Student: Which surface of the target does this minibinder cover? The target is a DeoR/GlpR transcriptional regulator from Phaeodactylibacter.

Target sequence: MLKEERQSMILEIITLRNKVRSIELSEELEVSEDTIRRDLRELADGGFIKKVHGGALANPKTPEAIHQQGRQPGQEAQRIAEKALGLIQEGQVLILDGGAPGIALAGVLPDTLSLTVFTNSMDIGLLLAQLPFIEAYLLGGQITGRQGLVAGIEATQALQDIHADICFLSADSLHLDFGVTSENRTISMAKQAMAKAAREAVVLCKGDHIGQVKPFRCLPTRDIPTLITEYAADTAALAPFRRAGLTIL

Starting binder: SAQLARAGQFRVRSFRGLELLEEYPARDPDGNPVVVFIFRFEGKIFRLVAFDFHGAVYAKIIHIDRQ

This is the structural model for those sequences.
């Protein structure tokens, strides 16, 4: 592998994950940590990344980072939703988790499609209620937050009596080693219950949320059969997930 | 009943931009107790039917046209 190709891959990985350790890059690219340190120094000297203790951060002030911040925020969720739509079949029972990808998926469902959908999101419920052949159910409990998410013991209890074909689970953070994680313990418990209530869990994750970790574990990586992201499925940064056995769309 | 009380705990009023029009107890076609909420959101009218099933509350939601 040429030096320029390796440095381009490193930059793509850092951009995708926002933060990486040198040892992770060394293992994934099968080169010495000394080689990685030299590459990171050259990239940092060029202004493409910021070096930190044992690794590197994406530089939010680079032209590439500024361009990505200026992209329409809904485009990532829309692309994820369009991919997820391909898994939905007439007559299915779905659990649709709140979050930008889940809201986008509800927004692209055809008005001719017959489904039963359970959701923890008032925003999703309001969208689905407008589709004539969808039976839309909100899980009980308190509506919280700006997006009207239902969480807590009431939502978890409701999920125990549901058998769905697919759960589309929105991940605010996904990491190869730590799986899906959340800032909120109650939301984490609800996501665990959603995954258990379906035959298949499909994780929807924006690319810039991949590599992030939050305090509460929701779903271990070994329990994720399918990952959908707006990044191209053959993107190098997704290779560790493919090697771990996930189907990536 | 306890079912009706639990169903009434569905907190539609706390959602942003929602104007509650009606809230009343009713029965579903099978005779089970429910609470009906009628509300306006972004110019549209919705019916939300909250019900208890095995001690957990659910709500079915539909867009309705009152014109």
């Amino acid at each position: 592998m040429l030096k320029e190709e390796r440095q381009s891959m490193i930059l793509e990985i850092i951009t995708l994950r926002n933060k990486v350790r040198s040892i992770e890059l060394s293992e994934e690219l099968e080169v010495s940590e000394d080689t990685i340190r030299r590459d990171l120094r050259e990239l940092a000297d060029g202004g493409f990344i910021k070096k930190v203790h044992g690794g590197a951060l994406a530089n939010p002030k680079t032209p590439e980072a500024i361009h990505q911040q200026g992209r329409q925020p809904g485009q990532e969720a829309q692309r994820i939703a369009e991919k997820a739509l391909g898994l939905i079949q007439e007559g299915q029972v779905l659990i649709l988790d709140g979050g930008a990808p889940g809201i986008a998926l509800a927004g692209v469902l055809p008005d001719t499609l017959s489904l039963t959908v359970f959701t923890n999101s008032m925003d999703i419920g309001l969208l689905l209620a407008q589709l004539p052949f969808i039976e839309a159910y909100l899980l009980g409990g308190q509506i919280t937050g700006r997006q009207g998410l239902v969480a807590g013991i009431e939502a978890t209890q409701a999920l125990q009596d549901i058998h769905a074909d697919i759960c589309f689970l929105s991940a605010d953070s996904l990491h190869l080693d730590f799986g899906v994680t959340s800032e909120n313990r109650t939301i984490s418990m609800a996501k665990q219950a959603m995954a258990k209530a379906a035959r298949e869990a499909v994780v929807l994750c924006k690319g810039d949320h991949i590599g992030q970790v939050k305090p509460f574990r929701c779903l271990p990586t070994r329990d994720i059969p399918t990952l959908i992201t707006e990044y191209a499925a053959d993107t190098a940064a997704l290779a560790p997930f493919r090697r771990a056995g996930l189907t990536i769309l | 009943s306890a079912q009706l009380a639990r169903a009434g705990q569905f907190r539609v009023r706390s959602f942003r931009g929602l104007e509650l029009l009606e809230e009343y107890p009713a029965r579903d076609p099978d005779g089970n107790p429910v609470v009906v909420f009628i509300f306006r959101f972004e110019g549209k009218i919705f019916r939300l039917v909250a019900f208890d099933f095995h001690g957990a509350v659910y709500a079915k939601i539909i867009h309705i046209d009152r014109q």

Tutor: The binder's fourth strand pairs with the target's backbone at A136, L138 and G140. Its side chains cover target helices on either side, around L126 and A158. All structures and binding effects here are inferred by computation, not measured.

Student: What does the replacement I62->R do?

Tutor: It ranks higher and is carried forward. On the fourth strand, isoleucine only grazes the target's A129, while arginine also brushes L131, P132 and I134. Such light contacts don't explain the gain well.

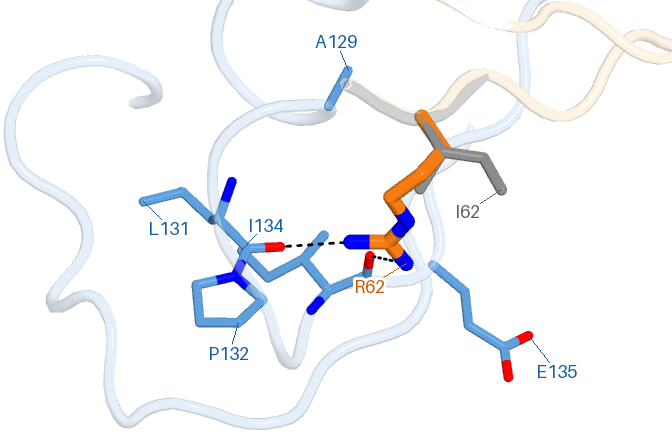
I62->R near target A129, L131, P132 and I134, with the old side chain overlaid in gray, the new one orange and target residues blue. The close-ups each come from a single predicted structure, whose polar contacts are dashed; a bond that most other predictions lack is treated as absent in the text.

Student: Building on that, what about E42->P/I61->Y?

Tutor: Predicted binding is sharply reduced. Beforehand, the binder's loop residue E42 forms a salt bridge with target R71, and its I61 nestles against target G125, A129, A136 and L138. The candidate has no reliable placement. Tyrosine may be too bulky, but this pair alone can't assign blame.

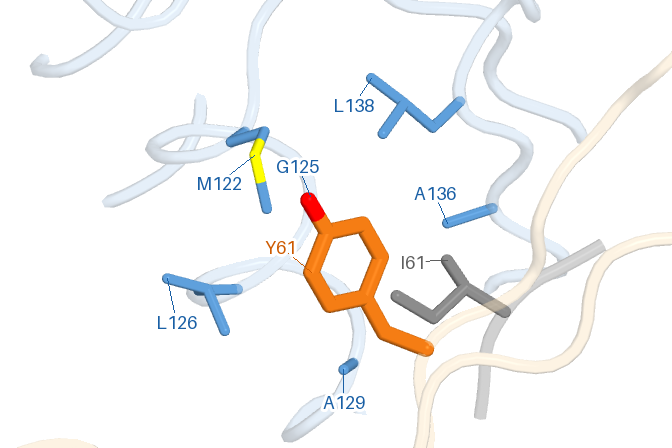
I61->Y among target G125, A129, A136 and L138.

Student: And E42->K by itself?

Tutor: It ranks about level, so E42 stays. Lysine gives up the salt bridge to target R71 and finds no lasting partner, suggesting that the bridge contributes little.

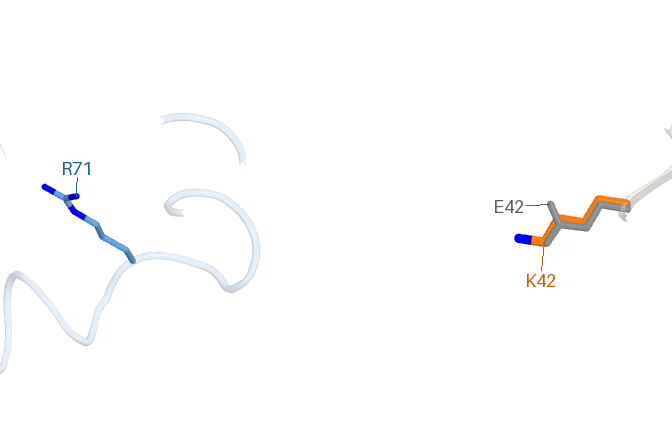
E42->K with target R71.

Student: How does F15->Y fare?

Tutor: Predicted binding is essentially unchanged, and F15 remains. Either ring in this binder loop lies against target M122, D123 and L126. Tyrosine adds a hydrogen bond to D123 and loses contact with I143. The new bond may merely replace one to water.

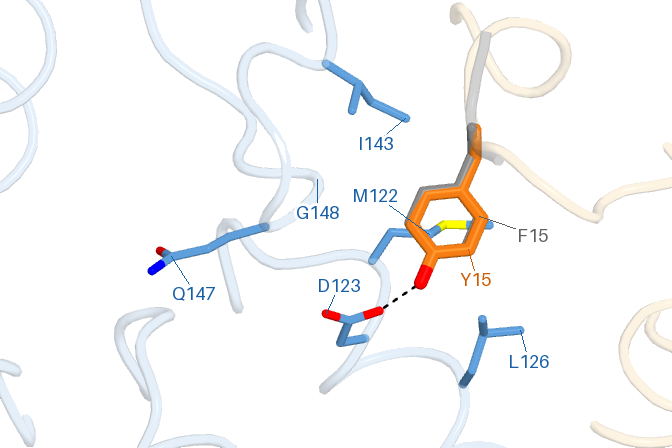
F15->Y beside target M122, D123 and L126.

Student: What happens with I61->F?

Tutor: The calculation strongly disfavors it. The ring still meets target G125, A129 and L138 and reaches M122 and L126, but the backbone hydrogen bond to A136 disappears, as does binder E42's salt bridge. The extra bulk probably pries the paired strands apart.

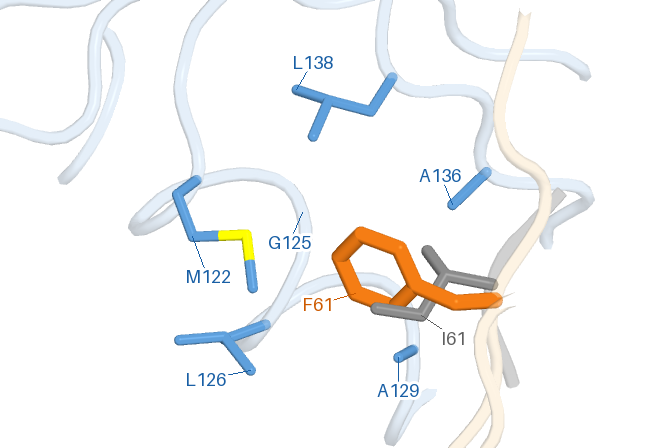
I61->F with target M122, L126, A136 and L138.

Student: And I61->Q?

Tutor: This candidate ranks far lower, with no dependable binding pose. Glutamine would put a polar amide into the largely nonpolar hollow that isoleucine fills. The site seems to demand both shape and hydrophobicity, and I61 stays.

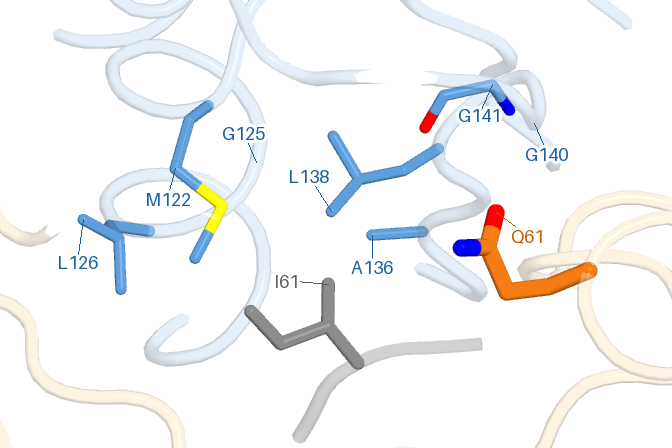
I61->Q overlaid on the earlier pose, near target G125, A136 and L138.

Student: What does Y58->F change?

Tutor: The predicted effect is neutral, so it isn't adopted. This fourth-strand ring still rests on target F118, L139, A158 and I162. The hydroxyl's hydrogen bond to the A158 backbone goes, and appears dispensable.

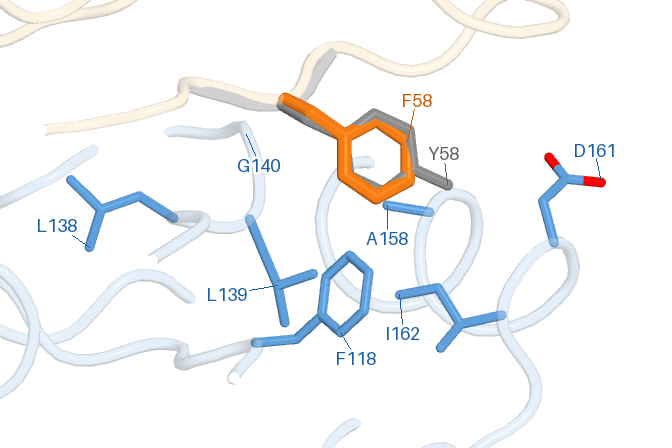
Y58->F amid target F118, L139, A158 and I162.

Student: How about H63->L, farther along that strand?

Tutor: The ranking hardly moves, and histidine is retained. Both residues touch target Q130 and make a backbone hydrogen bond with A129, which needs no particular side chain.

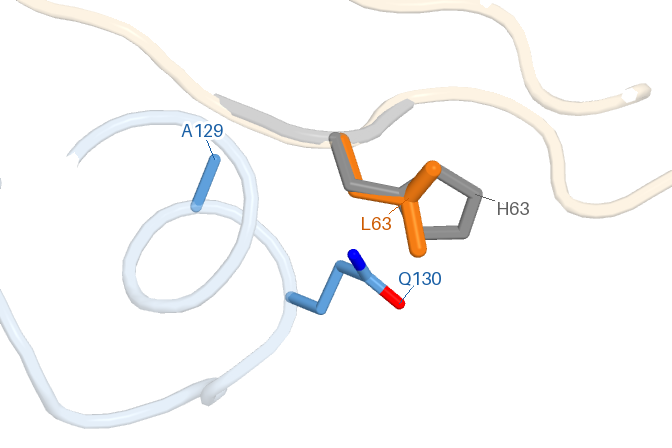
H63->L overlaid beside target A129 and Q130.

Student: What comes of A59->F?

Tutor: Predicted binding is improved, and it joins R62 in the best design so far. Alanine offers only a backbone hydrogen bond to target L138. Phenylalanine keeps that and lays its ring over L138, L139 and G140, plausibly burying more nonpolar surface. Nearby, binder F10 leaves target L138 and G140, while binder R11 gains a hydrogen bond to the target's L139 backbone.

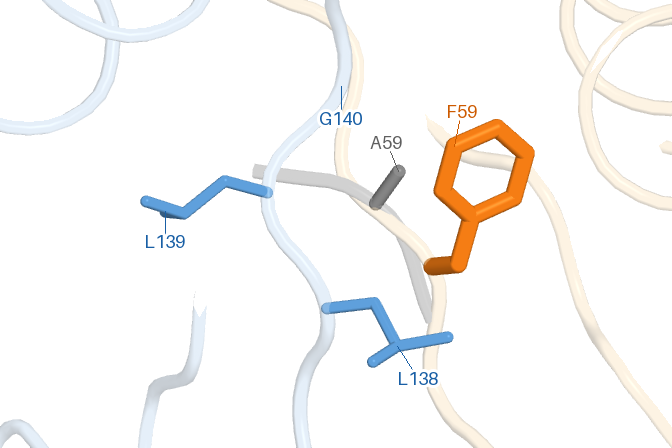
A59->F with target L138, L139 and G140.

Student: And R11->A/F15->L on that design?

Tutor: The predicted effect is negative, so both are dropped. In the binder's helix, alanine loses arginine's bond to target L139 and its close fit against M122 and I143. Leucine keeps target M122 and L126 but loses H67 and D123. Either replacement could be responsible.

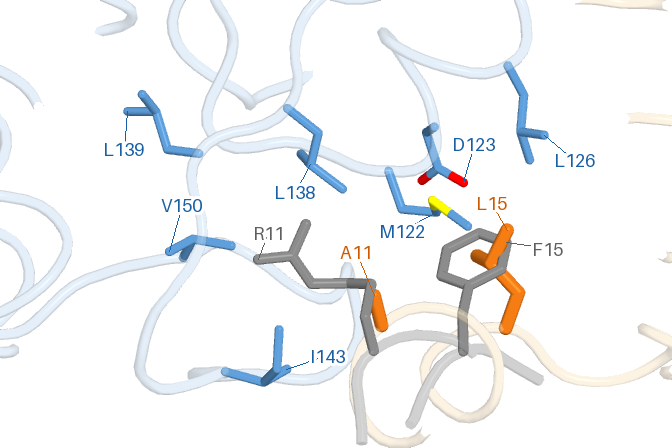
R11->A/F15->L near target M122, L126, L139 and I143.

Student: Where does Y58->L/H63->R land?

Tutor: It ranks higher and becomes the best design so far. Of tyrosine's partners, leucine keeps only target L139, while arginine preserves histidine's contacts with target A129 and Q130. Binder F53 now reaches target A158 and I162, and binder A56 meets target E154. Perhaps the neighbors settle closer, but neither replacement can be credited alone.

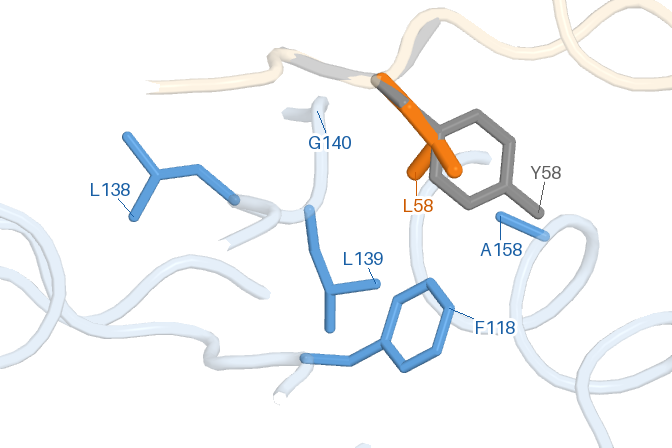
Y58->L overlaid near target F118, L139 and A158.

Student: What about V57->N?

Tutor: The calculation has no real preference, and valine stays. Asparagine preserves this strand position's backbone bonds to target G140 and E154 and adds a side-chain hydrogen bond to E154. The cost of shedding water may cancel that addition.

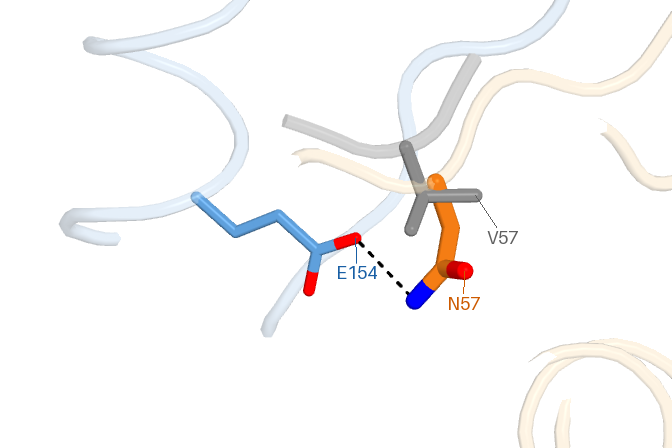
V57->N beside target E154.

Student: How does F59->D compare?

Tutor: It ranks lower and is set aside. Aspartate retains the backbone bond and contact with target L138 but no longer covers G140. A short, charged group is probably a poor substitute for a ring against leucine.

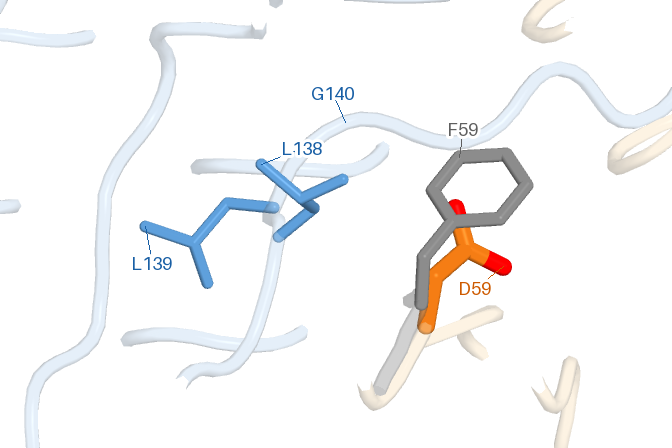
F59->D with target L138, L139 and G140.

Student: What is the effect of F15->V?

Tutor: Predicted binding stays about the same, so F15 is kept. Valine touches target M122 but gives up H67, D123 and L126. Binder I61 picks up target L126, which may compensate.

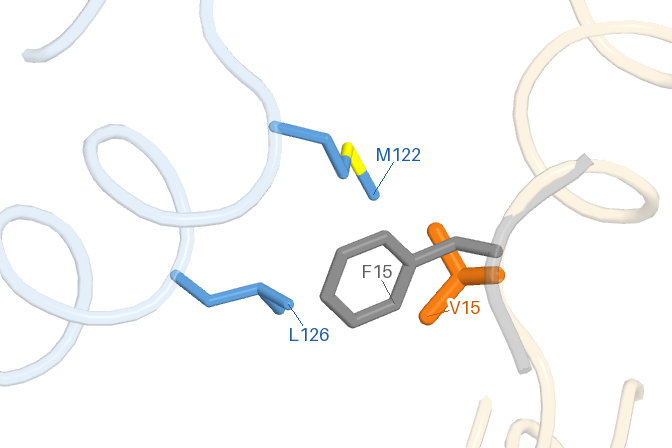
F15->V overlaid near target M122 and L126.

Student: And F10->R, in the helix?

Tutor: It roughly ties and isn't carried forward. Phenylalanine leans on target E12 and I143, whereas arginine only skims I143. The binder shifts, and its R11 trades target M122 and L139 for V150, so this region looks adaptable.

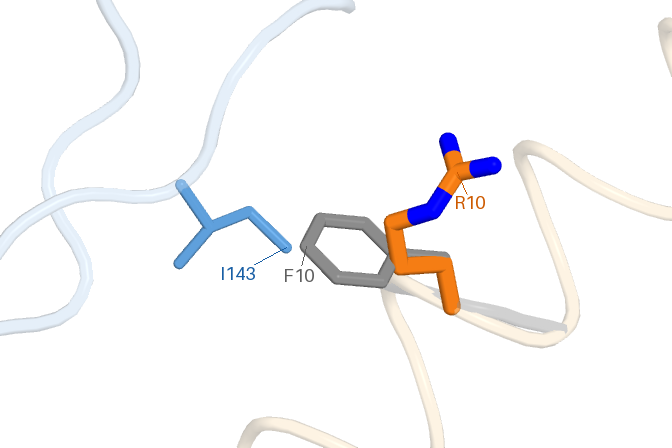
F10->R overlaid beside target I143.

Student: What does F10->R/F59->A give?

Tutor: Predicted binding is reduced. Arginine makes only glancing contacts with target G141, I143 and E154. Alanine keeps the backbone bond but loses the ring's packing against target L138 and G140. Since F10->R alone is neutral, the missing F59 ring is the likely cause.

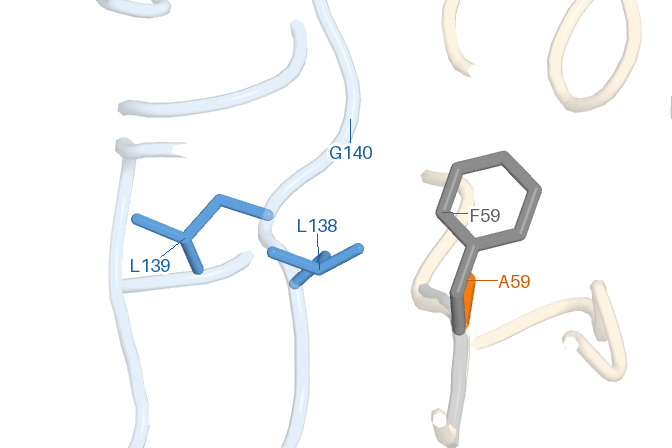
F59->A with target L138, L139 and G140.

Student: And F15->V/F59->A?

Tutor: That pair is disfavored by the calculation too. Valine again holds only target M122, and alanine only its backbone bond to target L138. F15->V is tolerated alone, which again implicates binder position 59.

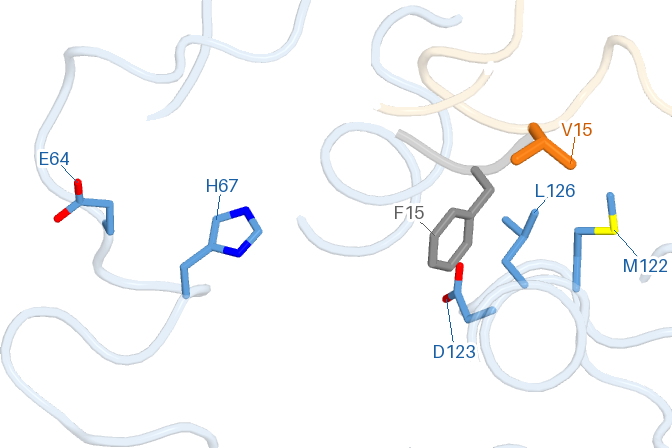
F15->V with target H67, M122, D123 and L126.

Student: What about the charge reversal R16->E?

Tutor: Its predicted effect is negligible, and R16 stays. By now this loop arginine just grazes target N18. Glutamate sits near the like-charged target E64, but water may screen the repulsion.

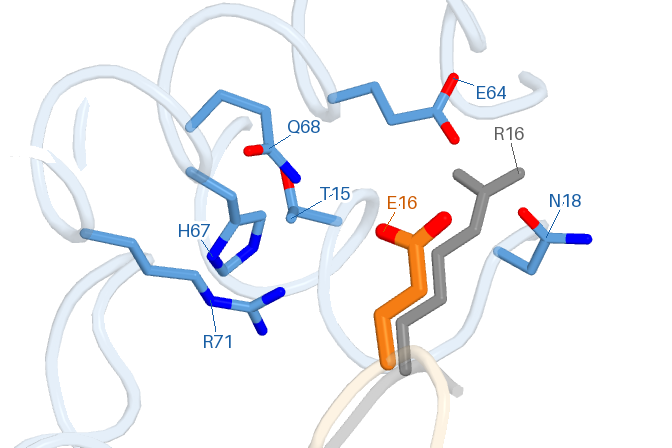
R16->E near target N18 and E64.

Student: Which design is best overall?

Tutor: The one carrying Y58->L/A59->F/I62->R/H63->R. It ranks far higher than the start, and its interface is predicted with confidence.

Its sequence: SAQLARAGQFRVRSFRGLELLEEYPARDPDGNPVVVFIFRFEGKIFRLVAFDFHGAVLFKIRRIDRQ

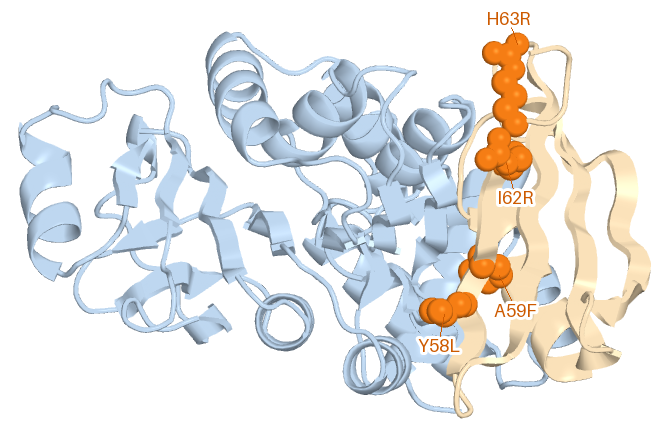
The final complex, with the target pale blue, the binder pale orange and side chains that differ from the start as orange spheres.

Student: So what does this target want from a binder?

Tutor: The predictions favor a strand whose backbone, at binder positions 57, 59, 61 and 63, bonds to target G140, L138, A136 and A129. Along it they favor compact, nonpolar isoleucine at 61, phenylalanine at 59, arginine at 62, and leucine at 58 together with arginine at 63. Binder F39, F41 and F46 cover target L126, though no candidate tests them.

Binder positions 10, 15, 16 and 42 tolerate the single replacements tried, and extra side-chain hydrogen bonds at 15 or 57 bring no predicted gain. The calculation argues against small or acidic residues at 59, against trimming 11 and 15 together, and most strongly against aromatic or polar side chains at 61.